The target is large ribosomal subunit protein mL53 from Schizosaccharomyces.

Its sequence is: MIFGYINKLSILNVNPFSKASQSAKLLLAVASKETSNSLYGLNLITSLASKDTNSKPSVEVVYKDGKKLTVDPTKMNIGRLTELIDDYSKTLKFKEMMQK

We start from this minibinder: DKKDDDDDDDFTEEELKKLEKMADEVSKVLPKPYKKWEQGEISEEKAKKIFLLILNALANNDPPKMKEFEKVIKKIL

Predicted complex (target, then binder):
């Protein structure tokens, strides 16, 4: 998984006890290691599910060019989630390589 | 022809598979706490403590034994 082209990663309304939040928990665990290194300047935001709002889990990515991606982490495993996020990071990597 | 020696890849497919197996094991001990959470029997403070415990177990490449992990959750509850 590539973090170097992501400006902000929001992993919202995570239910710590739910298997449906498994990919969101995994993404947060992986991203937490990267944030402790801070080499990429990743802004990592997370919140717990609230019983009052009955909010659905959500993953929102803001890339360094300002593009936003919103995904439902309950509909995919971590492999698909990371692949979806990495697809746009790879296009940004290609654009960077083309700029001298 | 494997050309995925990209230095920008912070986590490989193999690492993600290991983490997914750990998450599956953690999920086996969560149904009882989940039922209590739905019934309003777990405070937000305790839910945050358990969440951080789960994240720490997933973030480390040296997973705890599941029986000990379950005992710690039970003590927080």
């Amino acid at each position: 998984m590539i973090f170097g082209y992501i400006n902000k990663l929001s992993i919202l309304n995570v239910n710590p006890f739910s298997k449906a939040s498994q990919s969101a928990k995994l993404l947060l665990a992986v991203a937490s290691k990267e944030t402790s290194n801070s080499l990429y300047g990743l802004n990592l935001i997370t919140s717990l599910a609230s019983k009052d709002t009955n909010s659905k889990p959500s993953v929102e990515v803001v890339y360094k060019d300002g593009k936003k991606l919103t995904v439902d982490p309950t509909k995919m495993n971590i492999g698909r989630l990371t692949e979806l996020i990495d697809d746009y990071s790879k296009t940004l990597k290609f654009k960077e390589m083309m700029q001298k | 022809d494997k050309k995925d020696d990209d230095d920008d890849d912070d986590f490989t497919e193999e690492e993600l598979k290991k983490l997914e197996k750990m998450a599956d094991e953690v999920s086996k001990v969560l149904p009882k706490p989940y039922k209590k959470w739905e019934q309003g029997e777990i405070s937000e403070e305790k839910a945050k403590k358990i969440f951080l415990l789960i994240l720490n177990a997933l973030a480390n490449n040296d997973p705890p034994k599941m029986k000990e992990f379950e005992k710690v959750i039970k003590k927080i509850l």

Every structure and outcome here comes from a computer prediction, with nothing measured at the bench.

## Trial 1

Should the binder carry L to D at position 16, D to N at 24 and L to N at 58, its predicted affinity falls sharply. In the starting design, binder L16 rests on target T82, D24 hydrogen-bonds to target Q22, and L58 lies against target K25 and L26. The variant cannot be placed reliably. Making greasy contacts polar is a plausible cause, but we cannot separate the changes.

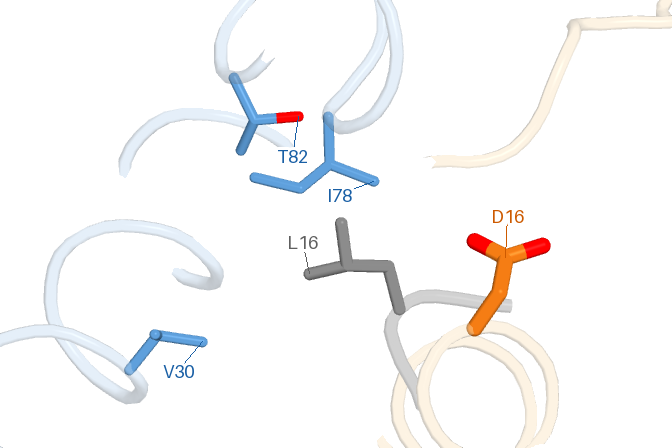
L to D at position 16, with the old side chain gray, the new one orange, and target V30, I78 and T82 blue. In every panel, a dashed line is a polar contact in that particular model; the text counts only contacts that most of the models share.

## Trial 2

Per the model, D to N at position 6, Y to G at 34 and L to A at 58 probably lower affinity. Binder position 6 lets go of target K93. Y34 covers target F17 and S18, whereas glycine only grazes F17, and A58 gives up target K25 and L26 for a faint touch on A29. The missing bulk likely leaves the interface underfilled.

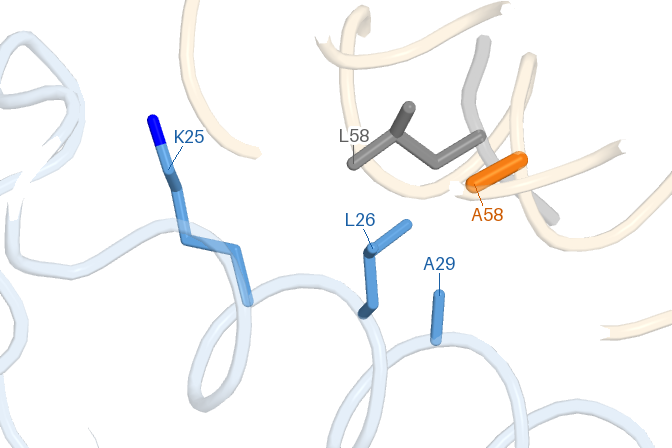
L to A at position 58, beside target K25, L26 and A29.

## Trial 3

The combination of L to M at position 16, P to K at 33 and A to P at 47 is worth a look, because it severely impairs predicted binding. Originally, binder L16 meets target T82, while P33 and A47 both meet target F17. Afterward, no dependable pose emerges. A proline at 47 may disturb its helix, though that is only an inference.

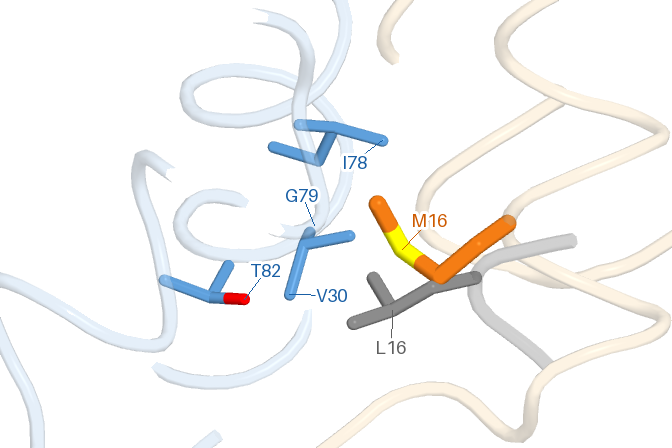
L to M at position 16, overlaid on the earlier pose, with target V30, I78, G79 and T82.

## Trial 4

Here we examine K to R at position 18, S to D at 27 and F to L at 51. Predicted binding is enhanced. Binder D27 keeps the serine's hydrogen bond to target Q22, and adds contact with target K19 and a salt bridge to K25. L51 retains target P16 and L48 but reaches less surface than phenylalanine, and position 18 makes no lasting contact either way. An acid beside lysines is an appealing explanation, although it is not tested alone. All three changes carry forward into the current lead.

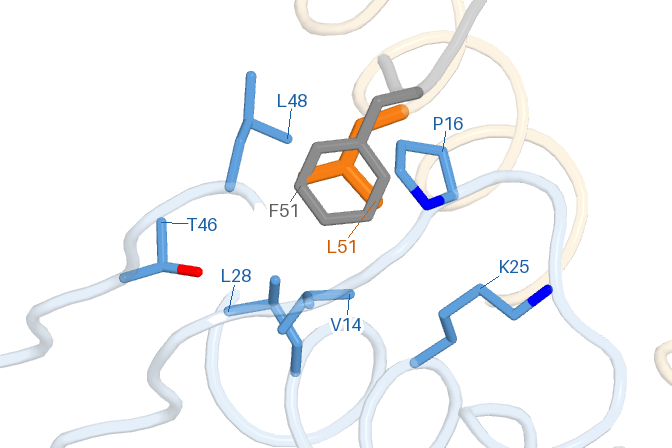
F to L at position 51, among target V14, P16, K25, L28 and L48.

## Trial 5

Should the binder carry K to D at position 3 and I to V at both 42 and 50, its predicted affinity holds about steady. Both valines still reach target F17, as the isoleucines do, and binder position 3 stays off the interface. This modest trimming seems tolerated, but we keep the current lead.

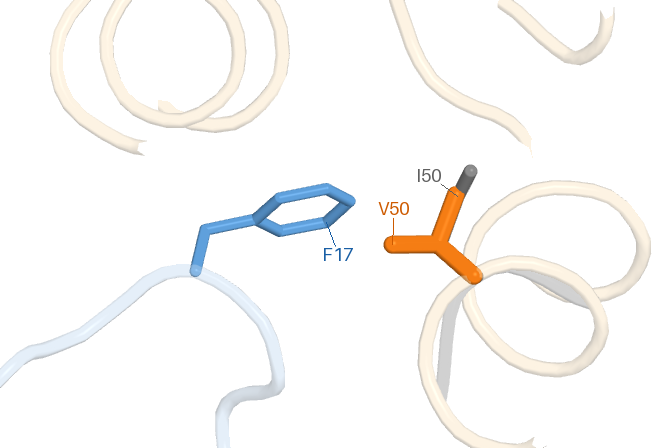
I to V at position 50, next to target F17.

## Trial 6

Per the model, Y to L at position 34 with I to V at 50 probably lowers affinity a great deal. Binder position 34 moves from target F17 and S18 to P16 and F17, and position 50 loses F17. The whole binder shifts, breaking its D24 hydrogen bond to target Q22. Since V50 is tolerated in trial 5, suspicion falls on losing the tyrosine, or on the pairing.

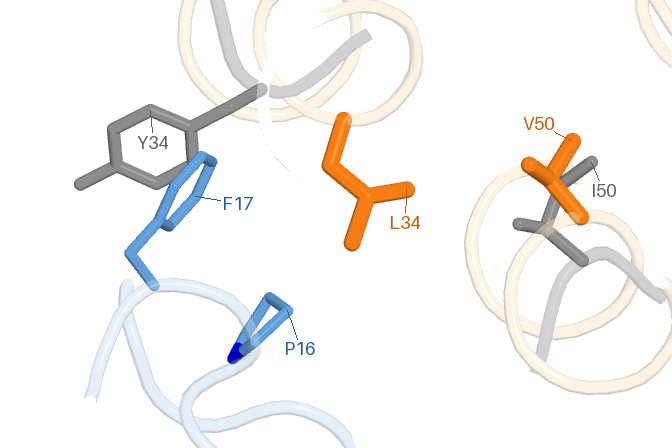
Y to L at position 34 and I to V at 50, with target P16 and F17 and the old binder overlaid on the new pose.

## Trial 7

Pairing E to Q at position 20 with Y to L at 34 deserves a look, because it greatly impairs modelled binding. Binder position 20 loosens its hold on target L26 and I78. Again L34 settles on target P16 and F17, the binder moves, and its D24 loses target Q22. The repetition suggests that the tyrosine helps set how the binder sits.

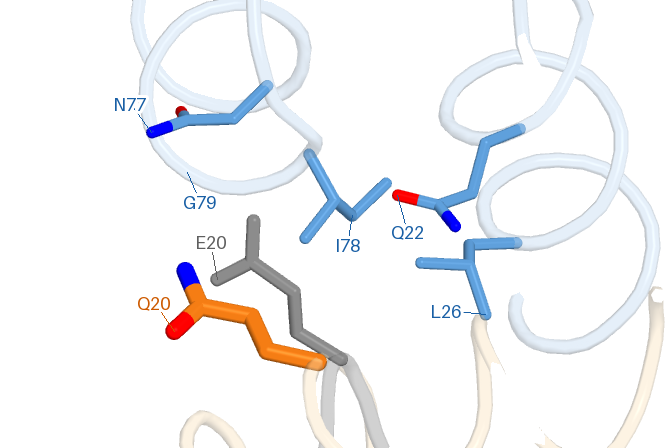
E to Q at position 20, near target Q22, L26, N77 and I78.

## Trial 8

Here we try L to A at position 19 and I to R at 50. Predicted binding is greatly diminished. In the current lead, binder L19 skims target L26 and V30, and I50 presses against target F17. The variant has no trustworthy placement. A long, charged arginine may suit that hydrophobic spot poorly, though shrinking position 19 could also matter.

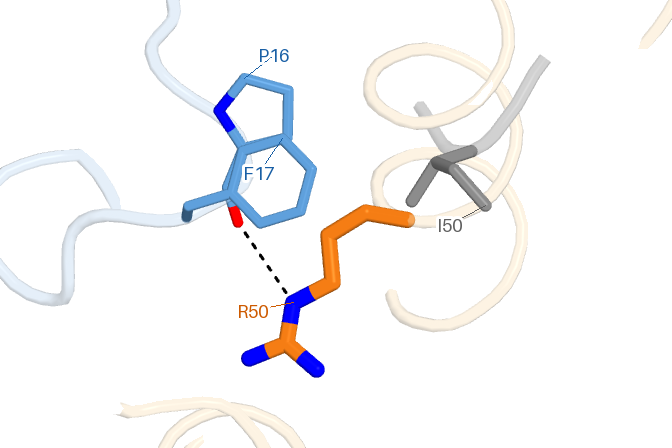
I to R at position 50, beside target P16 and F17.

## Trial 9

Should the binder carry D to Y at position 10, A to N at 23 and L to S at 30, its expected affinity drops steeply. Beforehand, binder D10 brushes target M1 and I2, A23 nestles against target Q22 and L26, and L30 meets target F17. The new pose is too uncertain to read. Crowding at 23 and lost hydrophobic cover at 30 are both reasonable guesses.

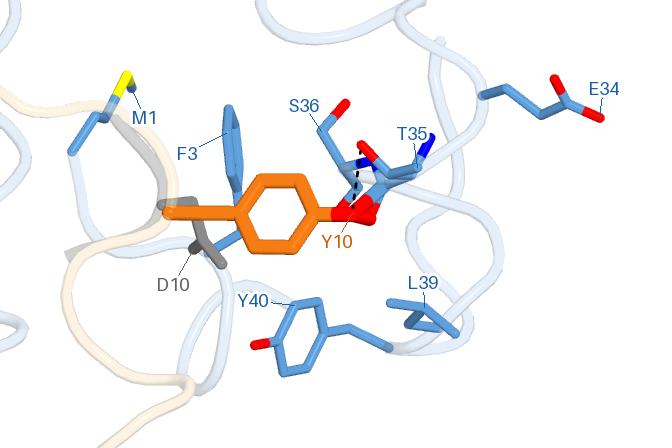
D to Y at position 10, with target residues including M1, F3, E34 and Y40.

## Trial 10

Per the model, A to T at position 23 with L to I at 51 probably costs a great deal of affinity. Binder A23 fits against target Q22 and L26, and L51 against target P16 and L48, but the variant finds no convincing arrangement. Both replacements branch close to the backbone, which may crowd these contacts or strain their helices.

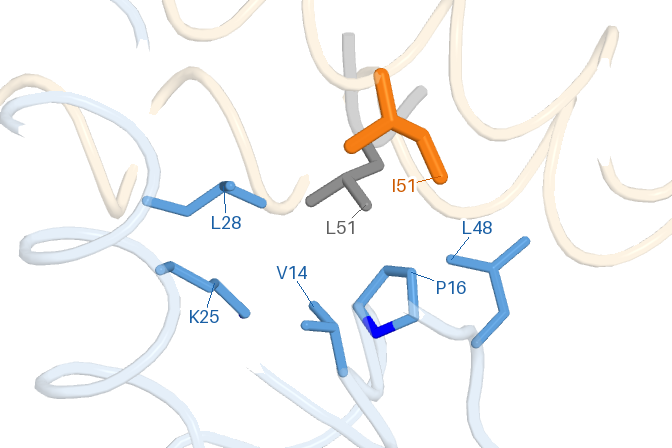
L to I at position 51, among target V14, P16, K25, L28 and L48.

## Trial 11

L to W at position 30 with I to F at 54 merits attention, because it strongly impairs predicted binding. Binder W30 adds target P16 to the existing F17 contact, while F54 trades target P16 for K25. Meanwhile, binder L51 loses target L48, and L58 loses target A29. Perhaps the larger rings prop neighbouring side chains away from the surface.

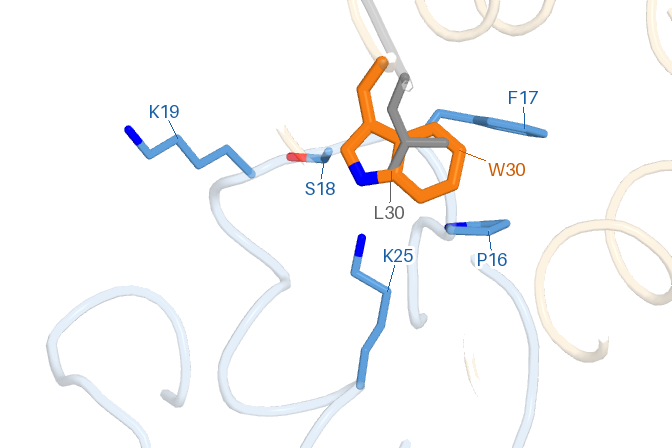
L to W at position 30, near target P16, F17, S18, K19 and K25.

## Trial 12

Here we examine D to Q at position 8 and D to K at 10. Predicted binding is essentially unaffected. Binder position 8 surrenders its salt bridge to target K93. Position 10, previously just skimming target M1 and I2, now makes a backbone hydrogen bond to M1 and touches target E34. These effects may cancel, or this loop may simply contribute little.

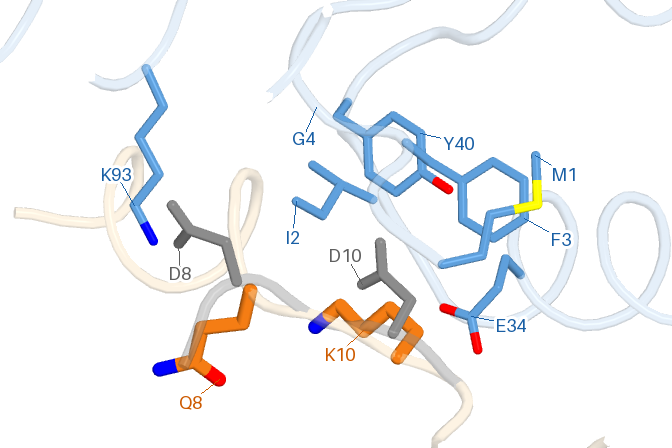
D to K at position 10 and D to Q at 8, with target M1, I2, E34 and K93.

## Trial 13

Should the binder carry D to V at position 10 and F to Y at 11, its computed affinity stays about level. Binder V10 gains contact with target F3 and E34, while Y11 keeps target V30 and drops E34. Both bond to target M1 backbone to backbone, which demands no particular side chain and may explain the tolerance.

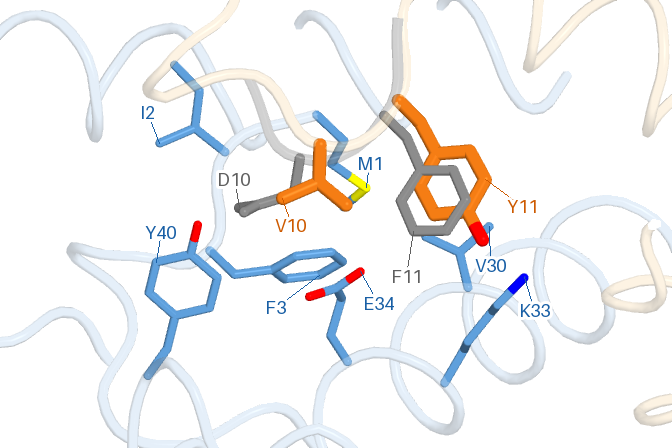
D to V at position 10 and F to Y at 11, with target M1, F3, V30 and E34.

## Trial 14

Per the model, E to Q at position 38 with I to W at 50 probably lowers affinity. Binder position 38 loses its backbone hydrogen bond to target K51, while W50 still meets target F17. Tryptophan may be too bulky there, but the contacts do not tell us which change is responsible.

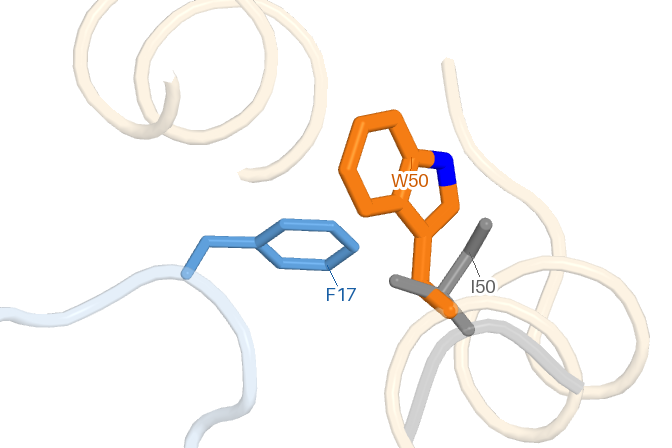
I to W at position 50, next to target F17.

## Trial 15

D to G at position 8 with F to Y at 11 is worth a look, because it hardly moves predicted binding. Glycine removes the salt bridge to target K93, and binder Y11 again holds target V30 and the M1 backbone while releasing E34. Alongside trial 12, this suggests that the salt bridge is dispensable.

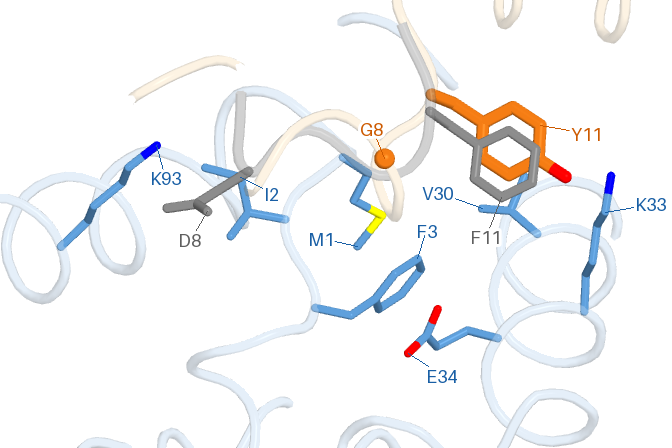
F to Y at position 11 and D to G at 8, with target M1, V30, E34 and K93.

## Trial 16

Here we consider E to Q at position 20, A to V at 59 and N to E at 60. Modelled binding is much the same. Binder Q20 eases off target L26 and I78, V59 exchanges a backbone hydrogen bond to target K33 for packing against A29 and K33, and position 60 remains unengaged. Seeing Q20 tolerated strengthens the case against the leucine at 34 in trial 7.

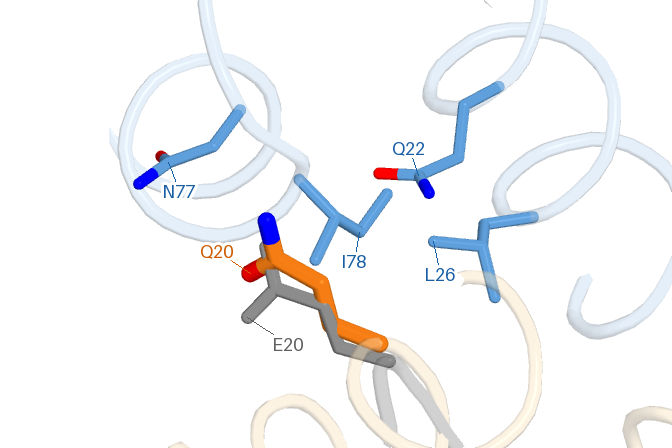
E to Q at position 20, beside target Q22, L26, N77 and I78.

## Trial 17

Should the binder carry D to P at position 10, I to V at 42 and A to V at 59, its predicted affinity scarcely changes. Binder position 10 now grazes target E34 instead of M1 and I2, V42 preserves contact with target F17, and V59 again leans on target A29 and K33. The loop around position 10 apparently accommodates even proline.

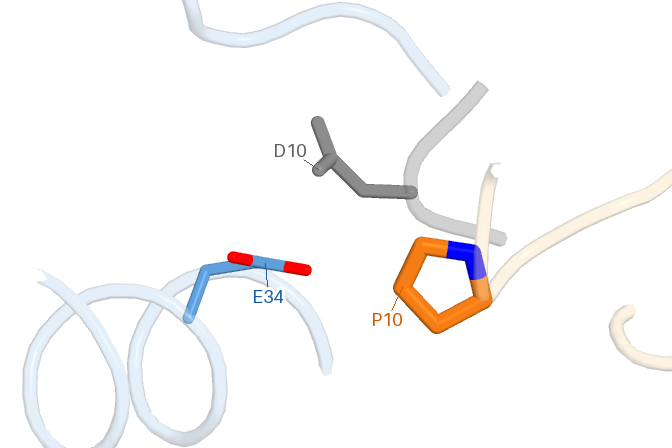
D to P at position 10, with target E34 and the old binder overlaid on the new pose.

## Trial 18

Per the model, D to L at position 6 with L to M at 19 probably boosts affinity. Where binder L19 only brushes target L26 and V30, M19 settles against A29 and V30. Position 6 goes from a faint touch on target K93 to no lasting contact. Methionine's flexible, unbranched chain plausibly reaches this hydrophobic patch better, though we cannot exclude a contribution from L6. Both changes join the current lead.

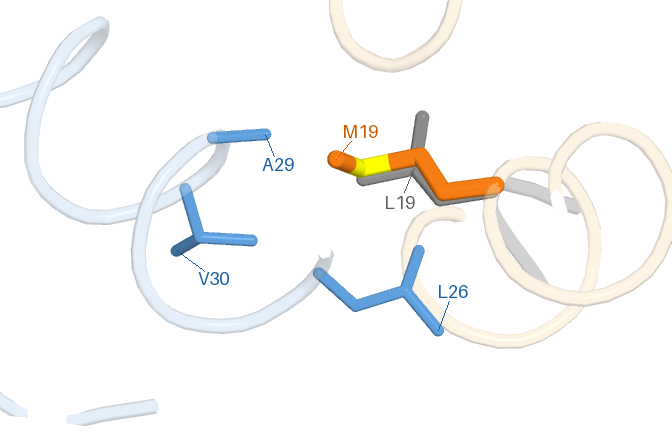
L to M at position 19, near target L26, A29 and V30.

## Trial 19

The combination of E to Q at position 20, L to A at 55 and P to A at 64 deserves a look, because it impairs predicted binding. Binder Q20 swaps packing against target L26 and I78 for a hydrogen bond to Q22. A55 keeps target L28 and A29 but loses K25, and position 64 stays clear of the target. Given the tolerance for Q20 in trial 16, the shortened side chain at 55 is a likely cause, although losing the loop proline could count too.

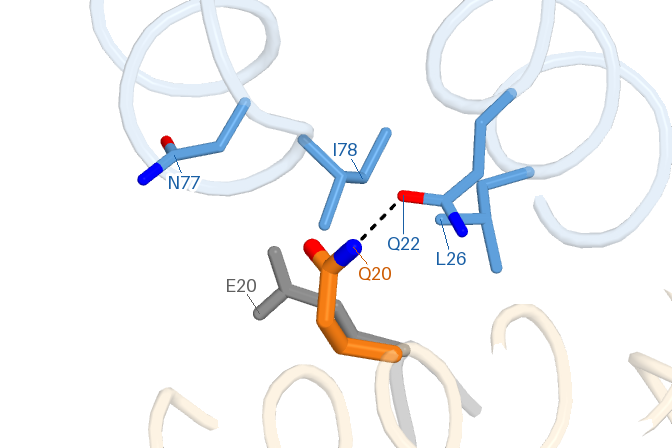
E to Q at position 20, with target Q22, L26, N77 and I78.

## The resulting design

The best design overall comes from trial 18, and it is predicted to bind far better than the start, with a confidently modelled interface. It carries D to L at position 6, K to R at 18, L to M at 19, S to D at 27 and F to L at 51.

Its sequence is: DKKDDLDDDDFTEEELKRMEKMADEVDKVLPKPYKKWEQGEISEEKAKKILLLILNALANNDPPKMKEFEKVIKKIL

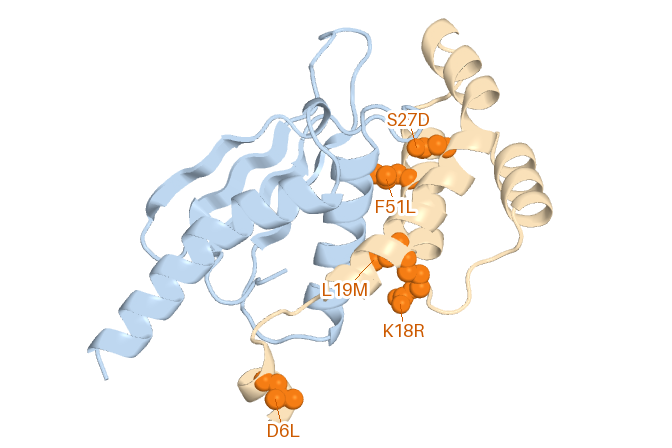
The whole final complex, with the target pale blue, the binder pale orange, and side chains that differ from the start as orange spheres.

## What this target wants

Because the changes come in groups, our reading of any single position is an inference. Above all, the predictions favor a fitted hydrophobic cradle around target P16 and F17, built from binder L30, P33, Y34, W37, I42, A47, I50, L51 and I54. They favor keeping tyrosine at 34 and medium-sized aliphatic side chains at 30, 50, 51 and 54, with valine acceptable at 42 and, while Y34 remains, at 50.

Along the target helix from Q22 to V30, they favor methionine at binder position 19, a small alanine at 23, and leucines at 55 and 58. Binder D24 and D27 supply hydrogen bonds to target Q22, and D27 also pairs with target K25. Binder positions 8, 10, 11 and 59 appear more forgiving.

The predictions argue against polar or charged replacements at the hydrophobic contacts, oversized rings at 30, 50 or 54, and cutting back 34, 55 or 58. They also suggest caution with proline at 47, and with side chains that branch near the backbone at 23 or 51.